Target, a bacterial blue (type 1) copper domain-containing protein: MTVRAGTTVTWTNHDEEPHTVAASDGSFHSPGMGTGATFSHLFPATGTFDYVCSIHPMMHGTVVVTS

Starting antibody Fv, numbered sequentially along each chain: VH: QVQLVQSGAEVKKPGSSVKVSCKASGGTFRIHYFSWVRQAPGQGLEWMGWILPGFGLTNYAQKFQGRVIITADESSNTAYMELNSLKSEDTAVYYCAKSSEEESDDLGFRGPVGLVIWGQGTMVTVSS VL: DIVLTQTPLSLPVSLGDQASISCRSSQSVKKYGGYTYFHWYLQKPGQSPKLLIYKVSNRASGVPDRFSGSGSGTDFTLKISRVEAEDLGVYFCSQLGYSPPLTFGAGTKLELK

Predicted starting complex, target first:
């Protein structure tokens, strides 16, 4: 996903399985997210931020932050 | 068109190792999962593991954990599977296969979907 | 690991018959993003396997509409409305789930009577 700098991204788990959202560089890490749980992170600076589910590490994503 | 071309057949002795290559042509290499699947003569398909080359993520089936090493070289668009401590029951055709991928709109995760492109297979025969 | 049990293991048919192959998983095949990652492959003699149906019911590119997939949870079915000679071979079901391993059923050989 791509967002502008200063955007707060909110993740919502709609799966029956629990998930986490954990940045590969350690800059953010959600608690365990059951069904319906949310986690938010403000992205103040430009960059590319890879994240994984720490429970299911083959599931990965990326936030691209632009100006 | 994306193609996967594997290295040629090998005959090995028990206790030795084999390394099979899988060269991808066309398409993007680093962002797709590449699996290794084997088939013993007259038998079904057995998944060994996969790699996501650009992120260095690997997963191995428990049966092969400690014996299999899956690697990728982005400069040559080539995935490799090395199987160590070979036994006669490792005699099989070894396939590499490329997954497609899909994102979840809810969490933006990408994960592998079905093995869409298969290599031609590499026969590995383990005999004394 | 999720074990996939295919029935039958051998399916003798005449050309033009309808064929039906079942695959049962030992656990519910878990969804992510609202999709069930359950697939079917066909391996013709002397060839590599080919993806036939993905995500339960979607035909891969070039697969004729006589092939259909259905199912949910633990029970999945592949149907061929009218078997043609090019359909002969071994059919494998497969699942991904959220965690490795990717697993396959043992195969169903579709063959002439």
């Amino acid at each position: 996903m791509t967002v502008r700098a200063g955007t707060t991204v909110t993740w919502t788990n709609h799966d029956e399985e629990p998930h986490t959202v954990a940045a590969s560089d350690g800059s953010f890490h959600s608690p365990g997210m059951g069904t319906g749980a949310t986690f938010s992170h403000l992205f103040p600076a430009t960059g590319t931020f890879d994240y994984v589910c720490s429970i299911h590490p083959m599931m990965h994503g990326t936030v691209v932050v632009t100006s | 068109q994306v193609q996967l071309v594997q290295s040629g057949a090998e005959v090995k002795k028990p206790g030795s190792s084999v390394k099979v290559s899988c060269k991808a042509s066309g398409g993007t290499f680093r962002i797709h999962y590449f699996s290794w699947v084997r088939q013993a003569p007259g038998q079904g398909l057995e998944w060994m593991g996969w790699i996501l080359p650009g992120f260095g993520l690997t997963n191995y089936a428990q049966k092969f954990q400690g014996r299999v090493i899956i690697t990728a070289d982005e400069s040559s668009n080539t995935a490799y599977m090395e199987l160590n401590s070979l036994k006669s029951e490792d005699t099989a055709v070894y396939y590499c296969a490329k997954s497609s991928e899909e994102e979840s709109d809810d969490l933006g995760f990408r994960g592998p979907v079905g093995l869409v492109i298969w290599g031609q297979g590499t026969m590995v025969t383990v005999s004394s | 690991d999720i074990v996939l049990t295919q029935t039958p293991l051998s399916l003798p048919v005449s050309l033009g018959d309808q064929a039906s192959i079942s695959c049962r998983s030992s656990q519910s095949v878990k969804k992510y993003g609202g999709y069930t990652y359950f697939h079917w492959y066909l391996q013709k003699p002397g060839q590599s396997p080919k993806l036939l149906i993905y995500k339960v019911s979607n035909r891969a590119s070039g697969v004729p509409d006589r092939f259909s997939g259905s199912g949910s949870g633990t029970d999945f079915t592949l149907k061929i409305s009218r078997v043609e000679a090019e359909d002969l071979g071994v059919y494998f079901c497969s699942q991904l789930g959220y965690s490795p391993p990717l697993t396959f059923g043992a195969g169903t050989k579709l063959e002439l009577k």

The structures here are computed, so every effect on binding is a prediction rather than a measurement.

## Heavy 106 and light 96

Heavy D106 rests against target H14, near the like-charged D15, and light L96 contacts target M58. What do heavy D106->S and light L96->D do together?

Result: Predicted affinity is about unchanged, so the starting design remains the running best. S106 hydrogen-bonds to target N13 and the H14 backbone, while D96 loses M58. Light K30 and G33 also lose their bonds to target E17 and D15. Gains and losses may cancel.

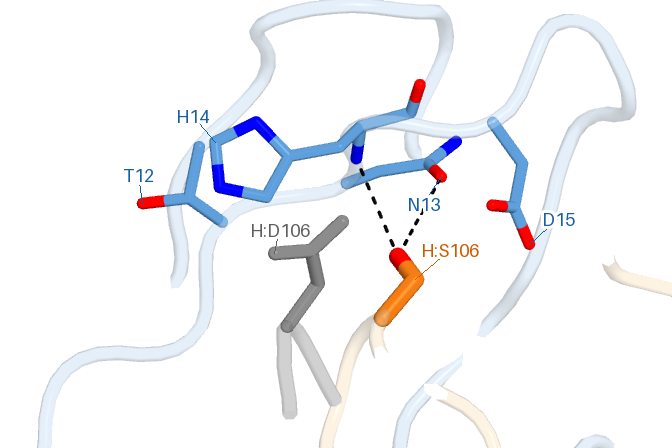
Heavy D106->S near target N13, H14 and D15, with the old side chain gray, the new one orange and target residues blue. Dashes in these pictures mark polar contacts in a single prediction; some don't hold up in repeat predictions, and the text doesn't count them.

## Heavy 109

Heavy F109, in CDR-H3, lies against target Y51, V52, C53, M59 and H60. How does F109->V fare?

Result: The substitution is expected to reduce affinity. The model cannot place this variant reliably, but valine is probably too small to cover the aromatic ring's patch.

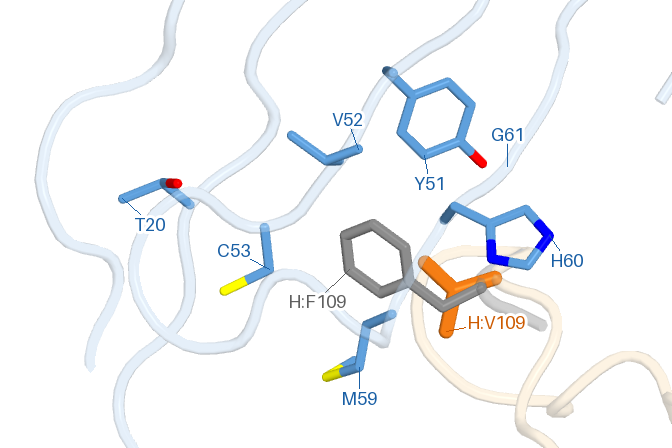
Heavy F109->V with target Y51, V52, C53, M59 and H60.

## Heavy 57 and 106

Heavy L57 grazes target P57, and heavy D106 sits by target H14 and D15. What follows from pairing L57->N with D106->S?

Result: The modelled interface improves, and both substitutions enter the running best. S106 again bonds to target N13 and H14, N57 has no stable contact, and heavy E101 gains a hydrogen bond to target H60. The same light-chain bonds disappear as before. Removing a negative charge near D15 plausibly helps, though neither substitution is tested alone.

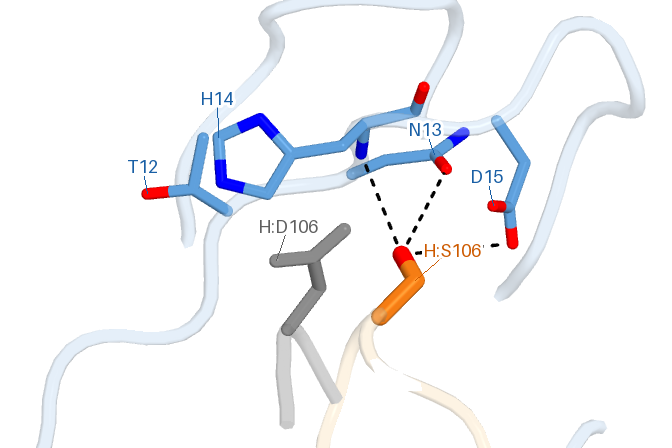
Heavy D106->S beside target T12, N13, H14 and D15.

## Heavy 33 and light 32

Heavy Y33 touches target M58 and hydrogen-bonds to its backbone, while light Y32 lies against target M59. What happens with heavy Y33->G and light Y32->V?

Result: Predicted affinity is lower. G33 loses contact, and V32 only brushes target E17 and M59. The tyrosines probably cover the methionines better, although their separate contributions are unknown.

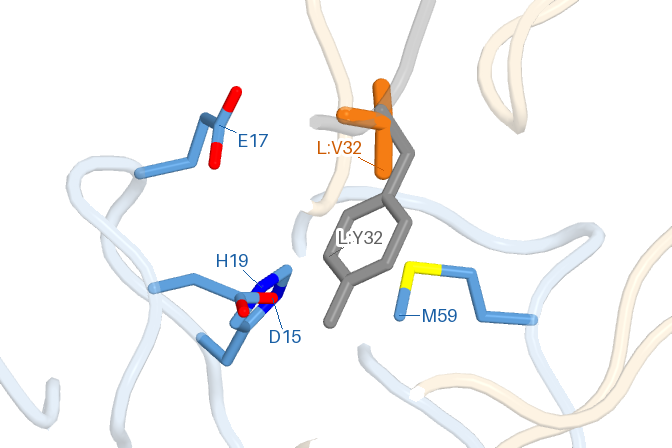
Light Y32->V with target D15, E17, H19 and M59.

## Light 29

Light V29, in CDR-L1, has no lasting contact with the target. Does V29->L matter?

Result: The predicted effect is negative. Leucine makes no lasting contact either, so the contacts leave this unexplained.

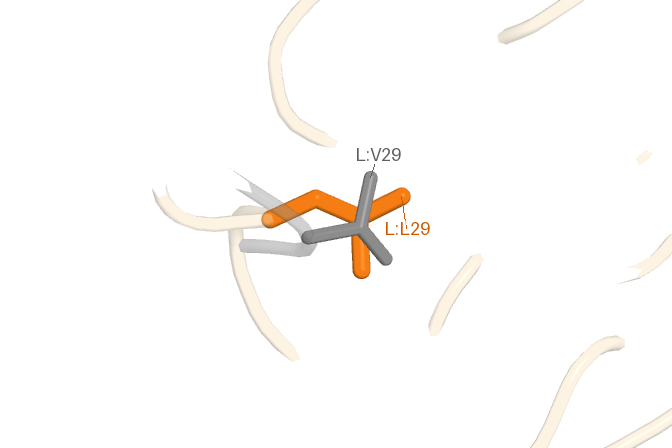
Light V29->L, with the old binder overlaid on the new pose and no target residue close enough to draw.

## Heavy 52 and 110, light 100

Heavy L52 touches target H60, heavy R110 bonds to it backbone to backbone, and light P100 skims target M58. What comes of heavy L52->I, heavy R110->T and light P100->A?

Result: The modelled interface deteriorates. Both H60 contacts survive, but light A100 has no stable partner and heavy P112 loses target M58. Poorer coverage of M58 may outweigh the restored light-chain bonds to target E17 and D15.

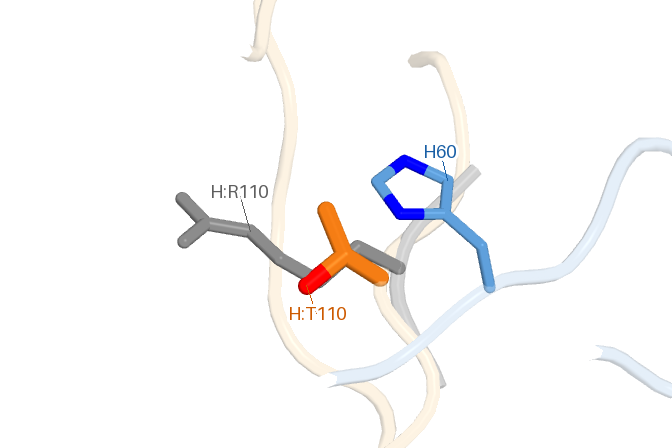
Heavy R110->T beside target H60.

## Heavy 112

Heavy P112, in CDR-H3, rests on target M58. What does P112->M do?

Result: It is expected to reduce affinity. M112 makes no stable contact, and heavy E101 loses its bond to target H60, although other contacts form elsewhere. In this setting, proline may help hold the loop against M58.

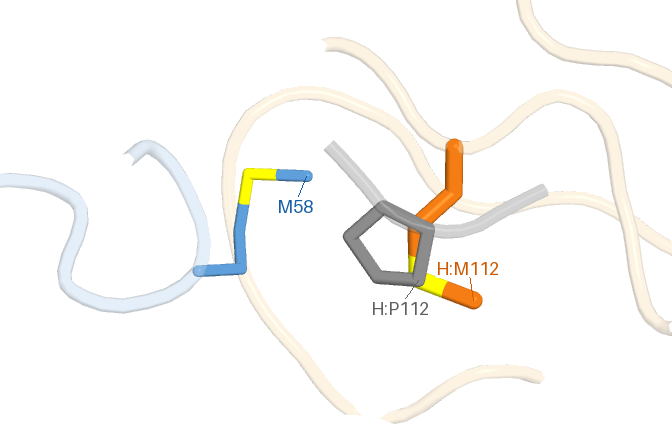
Heavy P112->M beside target M58.

## Alanine at heavy 112

How does the small side chain of heavy P112->A compare with proline and its contact with target M58?

Result: Predicted affinity is much lower. The M58 contact and the bond from heavy E101 to target H60 vanish again. Alanine offers neither proline's rigidity nor methionine's reach, which may explain the larger loss.

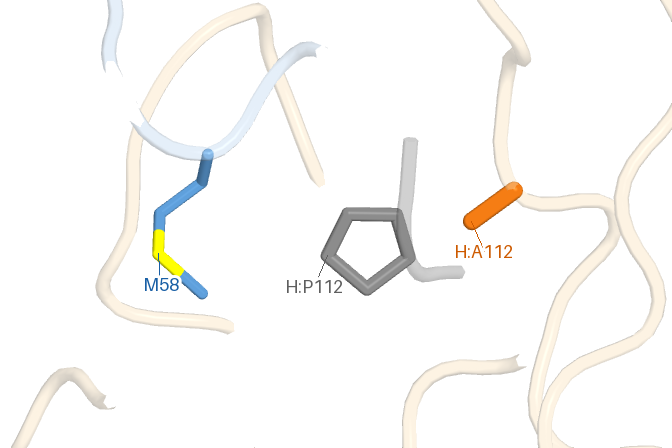
Heavy P112->A beside target M58.

## Heavy 30

Heavy R30, in CDR-H1, forms a salt bridge with target D50. What is the effect of R30->H?

Result: The predicted effect is negative. Histidine keeps no contact, probably because it is shorter than arginine and mostly uncharged at neutral pH.

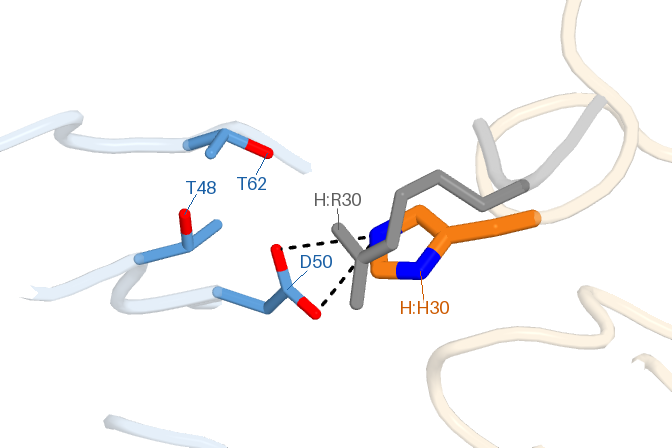
Heavy R30->H with target T48, D50 and T62.

## Heavy 52 and 108, light 34

Heavy L52 touches target H60, the heavy G108 backbone bonds to target Y51, and light G34 has no stable partner. How do heavy L52->F, heavy G108->A and light G34->N fare?

Result: Predicted affinity is lower. The contacts persist, and heavy L107 even adds a backbone bond to target T12, so they do not explain the loss. Replacing the glycines might strain their loops.

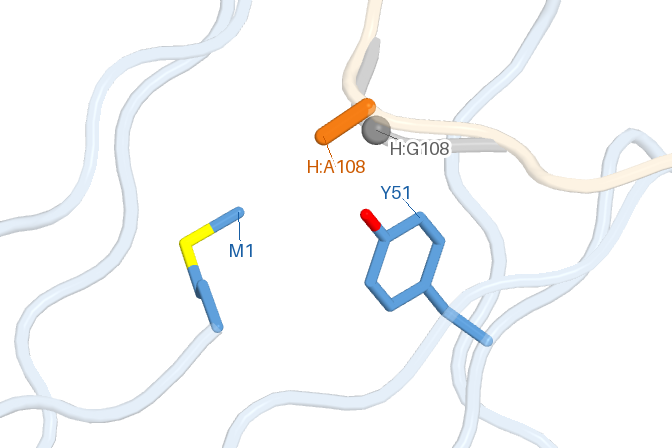
Heavy G108->A near target M1 and Y51.

## Heavy 111

Heavy G111 lightly touches target M58. What does adding a methyl group through G111->A do?

Result: The substitution is expected to enhance affinity and joins the running best. A111 brushes both target M58 and M59. The methyl may fill a little space beside them or stiffen CDR-H3.

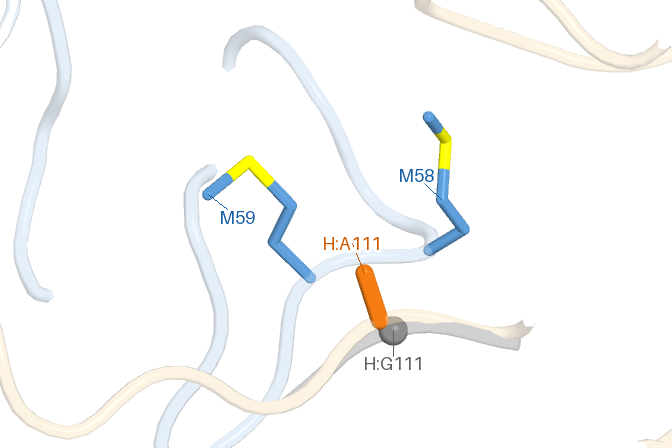
Heavy G111->A beside target M58 and M59.

## Heavy 103 and 112, light 99

Heavy E103 has no stable target contact, heavy P112 rests on target M58, and light S99 grazes M58. What follows from heavy E103->D, heavy P112->M and light S99->T?

Result: The predicted effect is positive, and all three are carried forward. M112 now touches M58 and bonds to it backbone to backbone, T99 brushes target I55 and M58, and D103 stays out of contact. Heavy I31 and Y33 gain hydrogen bonds to target H60 and M59, while heavy E101 loses its bond to H60.

Since P112->M was unfavorable alone, its fit probably depends on its surroundings, which now include heavy A111. No single substitution can take the credit.

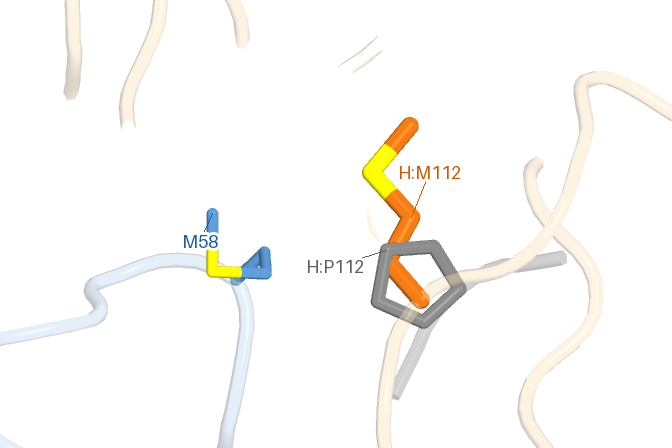
Heavy P112->M with target M58.

## Heavy 101 and 105

Heavy E101 lies against target H60, and heavy D105 skims target H14. What happens with E101->D and D105->M?

Result: The modelled interface deteriorates. D101 hydrogen-bonds to H60 and M105 grazes target D15, while light Y32 trades target H19 for M58. That shift may contribute, but the pair cannot show which substitution is responsible.

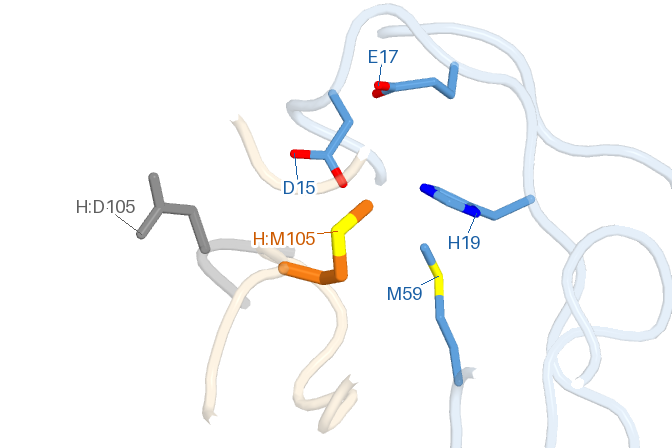
Heavy D105->M with target D15, E17, H19 and M59.

## Heavy 107 and 110, light 98

Heavy L107 contacts target W11, T12, N13, H19 and V21, with backbone bonds to W11 and Y51. Heavy R110 bonds to the target H60 backbone, and light Y98 touches target E17 and H56. How do heavy L107->F, heavy R110->T and light Y98->K fare?

Result: Predicted affinity is far lower. F107 loses the backbone bonds and V21, heavy S106 loses target H14, and K98 retains only H56. T110 keeps its backbone bond. The bulkier ring may displace CDR-H3, though the other substitutions could share the blame.

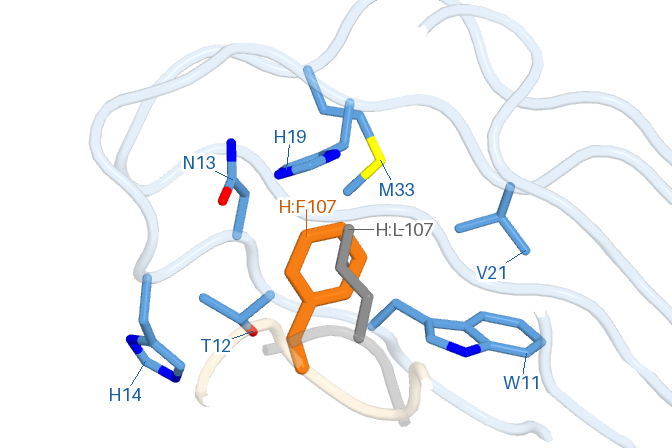
Heavy L107->F among target W11, T12, N13, H19 and V21.

## Heavy 105

Heavy D105 has only a marginal contact with target H14. What does D105->M do alone?

Result: It is expected to reduce affinity. M105 finds no stable partner, heavy S106 sits less closely against H14, and light Y32 again trades target H19 for M58. Aspartate may help position its neighbors.

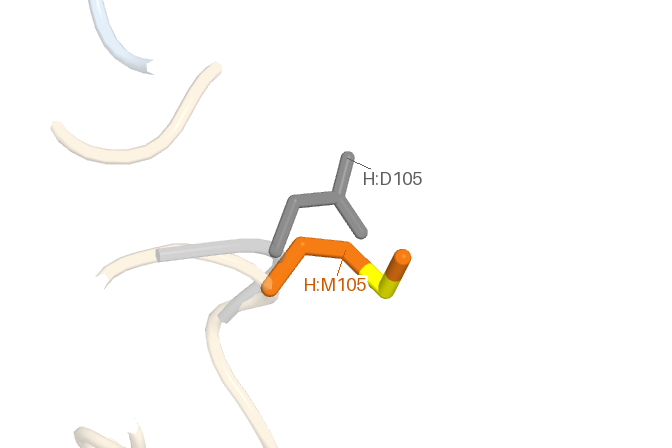
Heavy D105->M, with no target residue near enough to draw.

## Heavy 52 and 108

Heavy L52 touches target H60, and the heavy G108 backbone bonds to target Y51. What comes of the positive charges in L52->R and G108->K?

Result: The predicted effect is strongly negative. R52 bonds to H60 and forms a salt bridge with target D50, while K108 keeps Y51 and reaches target M1. However, heavy R30 loses D50, heavy I31 loses H60 and heavy F55 loses Y51. The long, charged side chains seem to displace existing contacts.

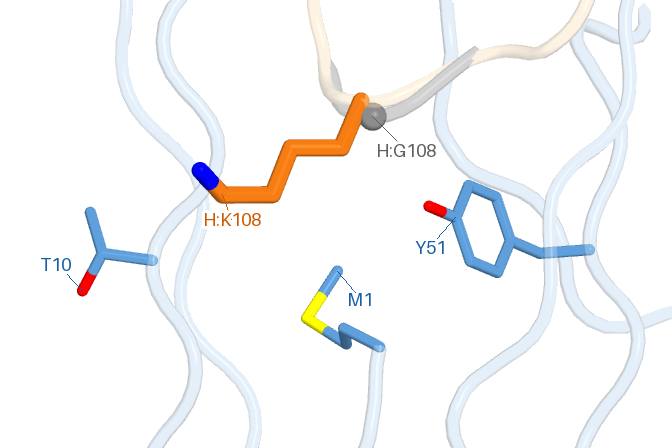
Heavy G108->K near target M1, T10 and Y51.

## Heavy 105 and light 100

Heavy D105 skims target H14, and light P100 now rests on target P57. What do heavy D105->M and light P100->G do together?

Result: Predicted affinity is essentially unchanged, and the running best stays. M105 grazes target H14 and D15, and G100 loses contact. Glycine may offset the cost of D105->M, but the contacts do not show how.

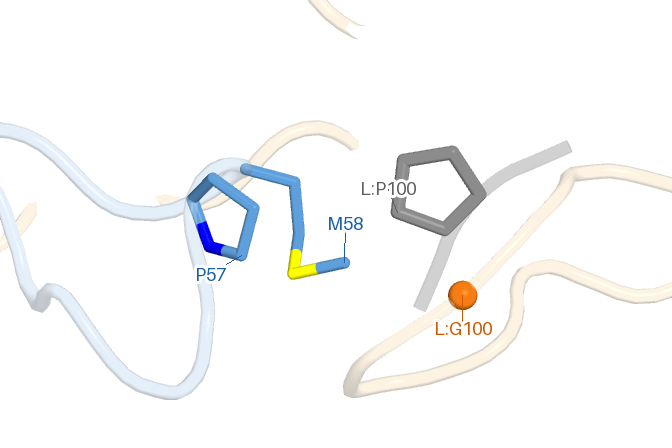
Light P100->G near target P57 and M58.

## Heavy 101

Heavy E101 lies against target H60. How does the shorter acid of E101->D fare alone?

Result: Predicted affinity is lower. D101 hydrogen-bonds to H60, but heavy S106 loosens against target H14 and light Y32 exchanges target H19 for M58. The shorter side chain may pull CDR-H3 out of position.

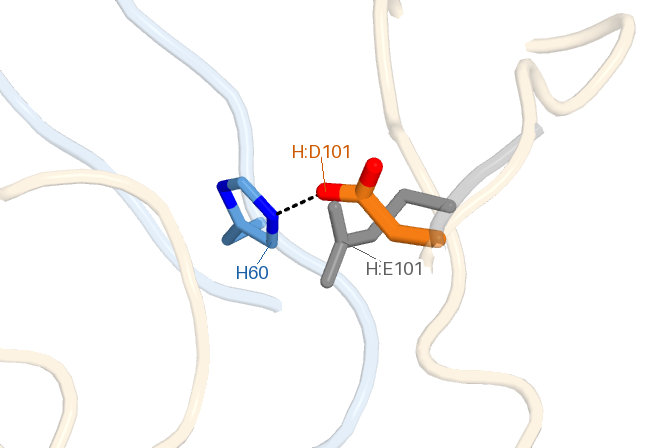
Heavy E101->D beside target H60.

## What this target wants

The overall best carries heavy L57->N, E103->D, D106->S, G111->A and P112->M, plus light S99->T. Its predicted affinity is much higher than the starting design's, with moderate confidence in the modelled interface.

Final sequence: VH: QVQLVQSGAEVKKPGSSVKVSCKASGGTFRIHYFSWVRQAPGQGLEWMGWILPGFGNTNYAQKFQGRVIITADESSNTAYMELNSLKSEDTAVYYCAKSSEEDSDSLGFRAMVGLVIWGQGTMVTVSS VL: DIVLTQTPLSLPVSLGDQASISCRSSQSVKKYGGYTYFHWYLQKPGQSPKLLIYKVSNRASGVPDRFSGSGSGTDFTLKISRVEAEDLGVYFCSQLGYTPPLTFGAGTKLELK

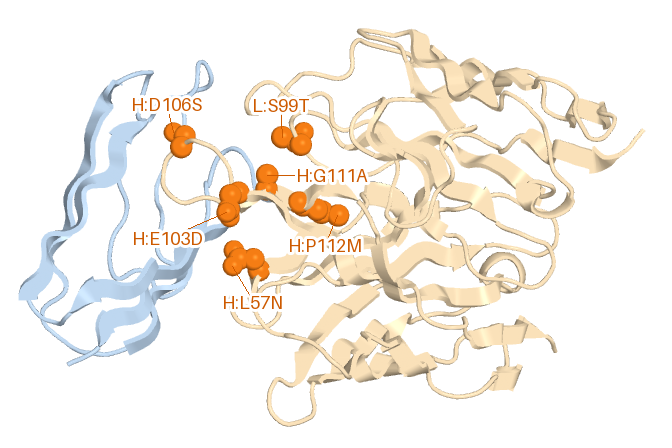
The whole final complex, with the target pale blue, the binder pale orange and side chains that differ from the start as orange spheres.

The predictions favor a CDR-H3 with leucine at heavy 107 against target W11 to N13, glycine at 108 beside target Y51, and a large aromatic at 109 across target Y51 to C53, M59 and H60. Small, neutral serine appears to suit heavy 106 near target D15.

Around target P57 to M59, they favor aromatic and nonpolar cover from heavy Y33, W50 and A111 and light Y32 and L96. Heavy 112 needs to reach M58, through proline or, in the final setting, methionine. Heavy R30 supplies a long positive side chain for target D50, and heavy E101 and D105 are best retained.

The models discourage shrinking the interface aromatics, placing alanine at heavy 112, or crowding heavy 52, 107 and 108, although that crowding is tested only in combinations. They also caution against adding a hydrogen bond or salt bridge at the expense of neighboring contacts.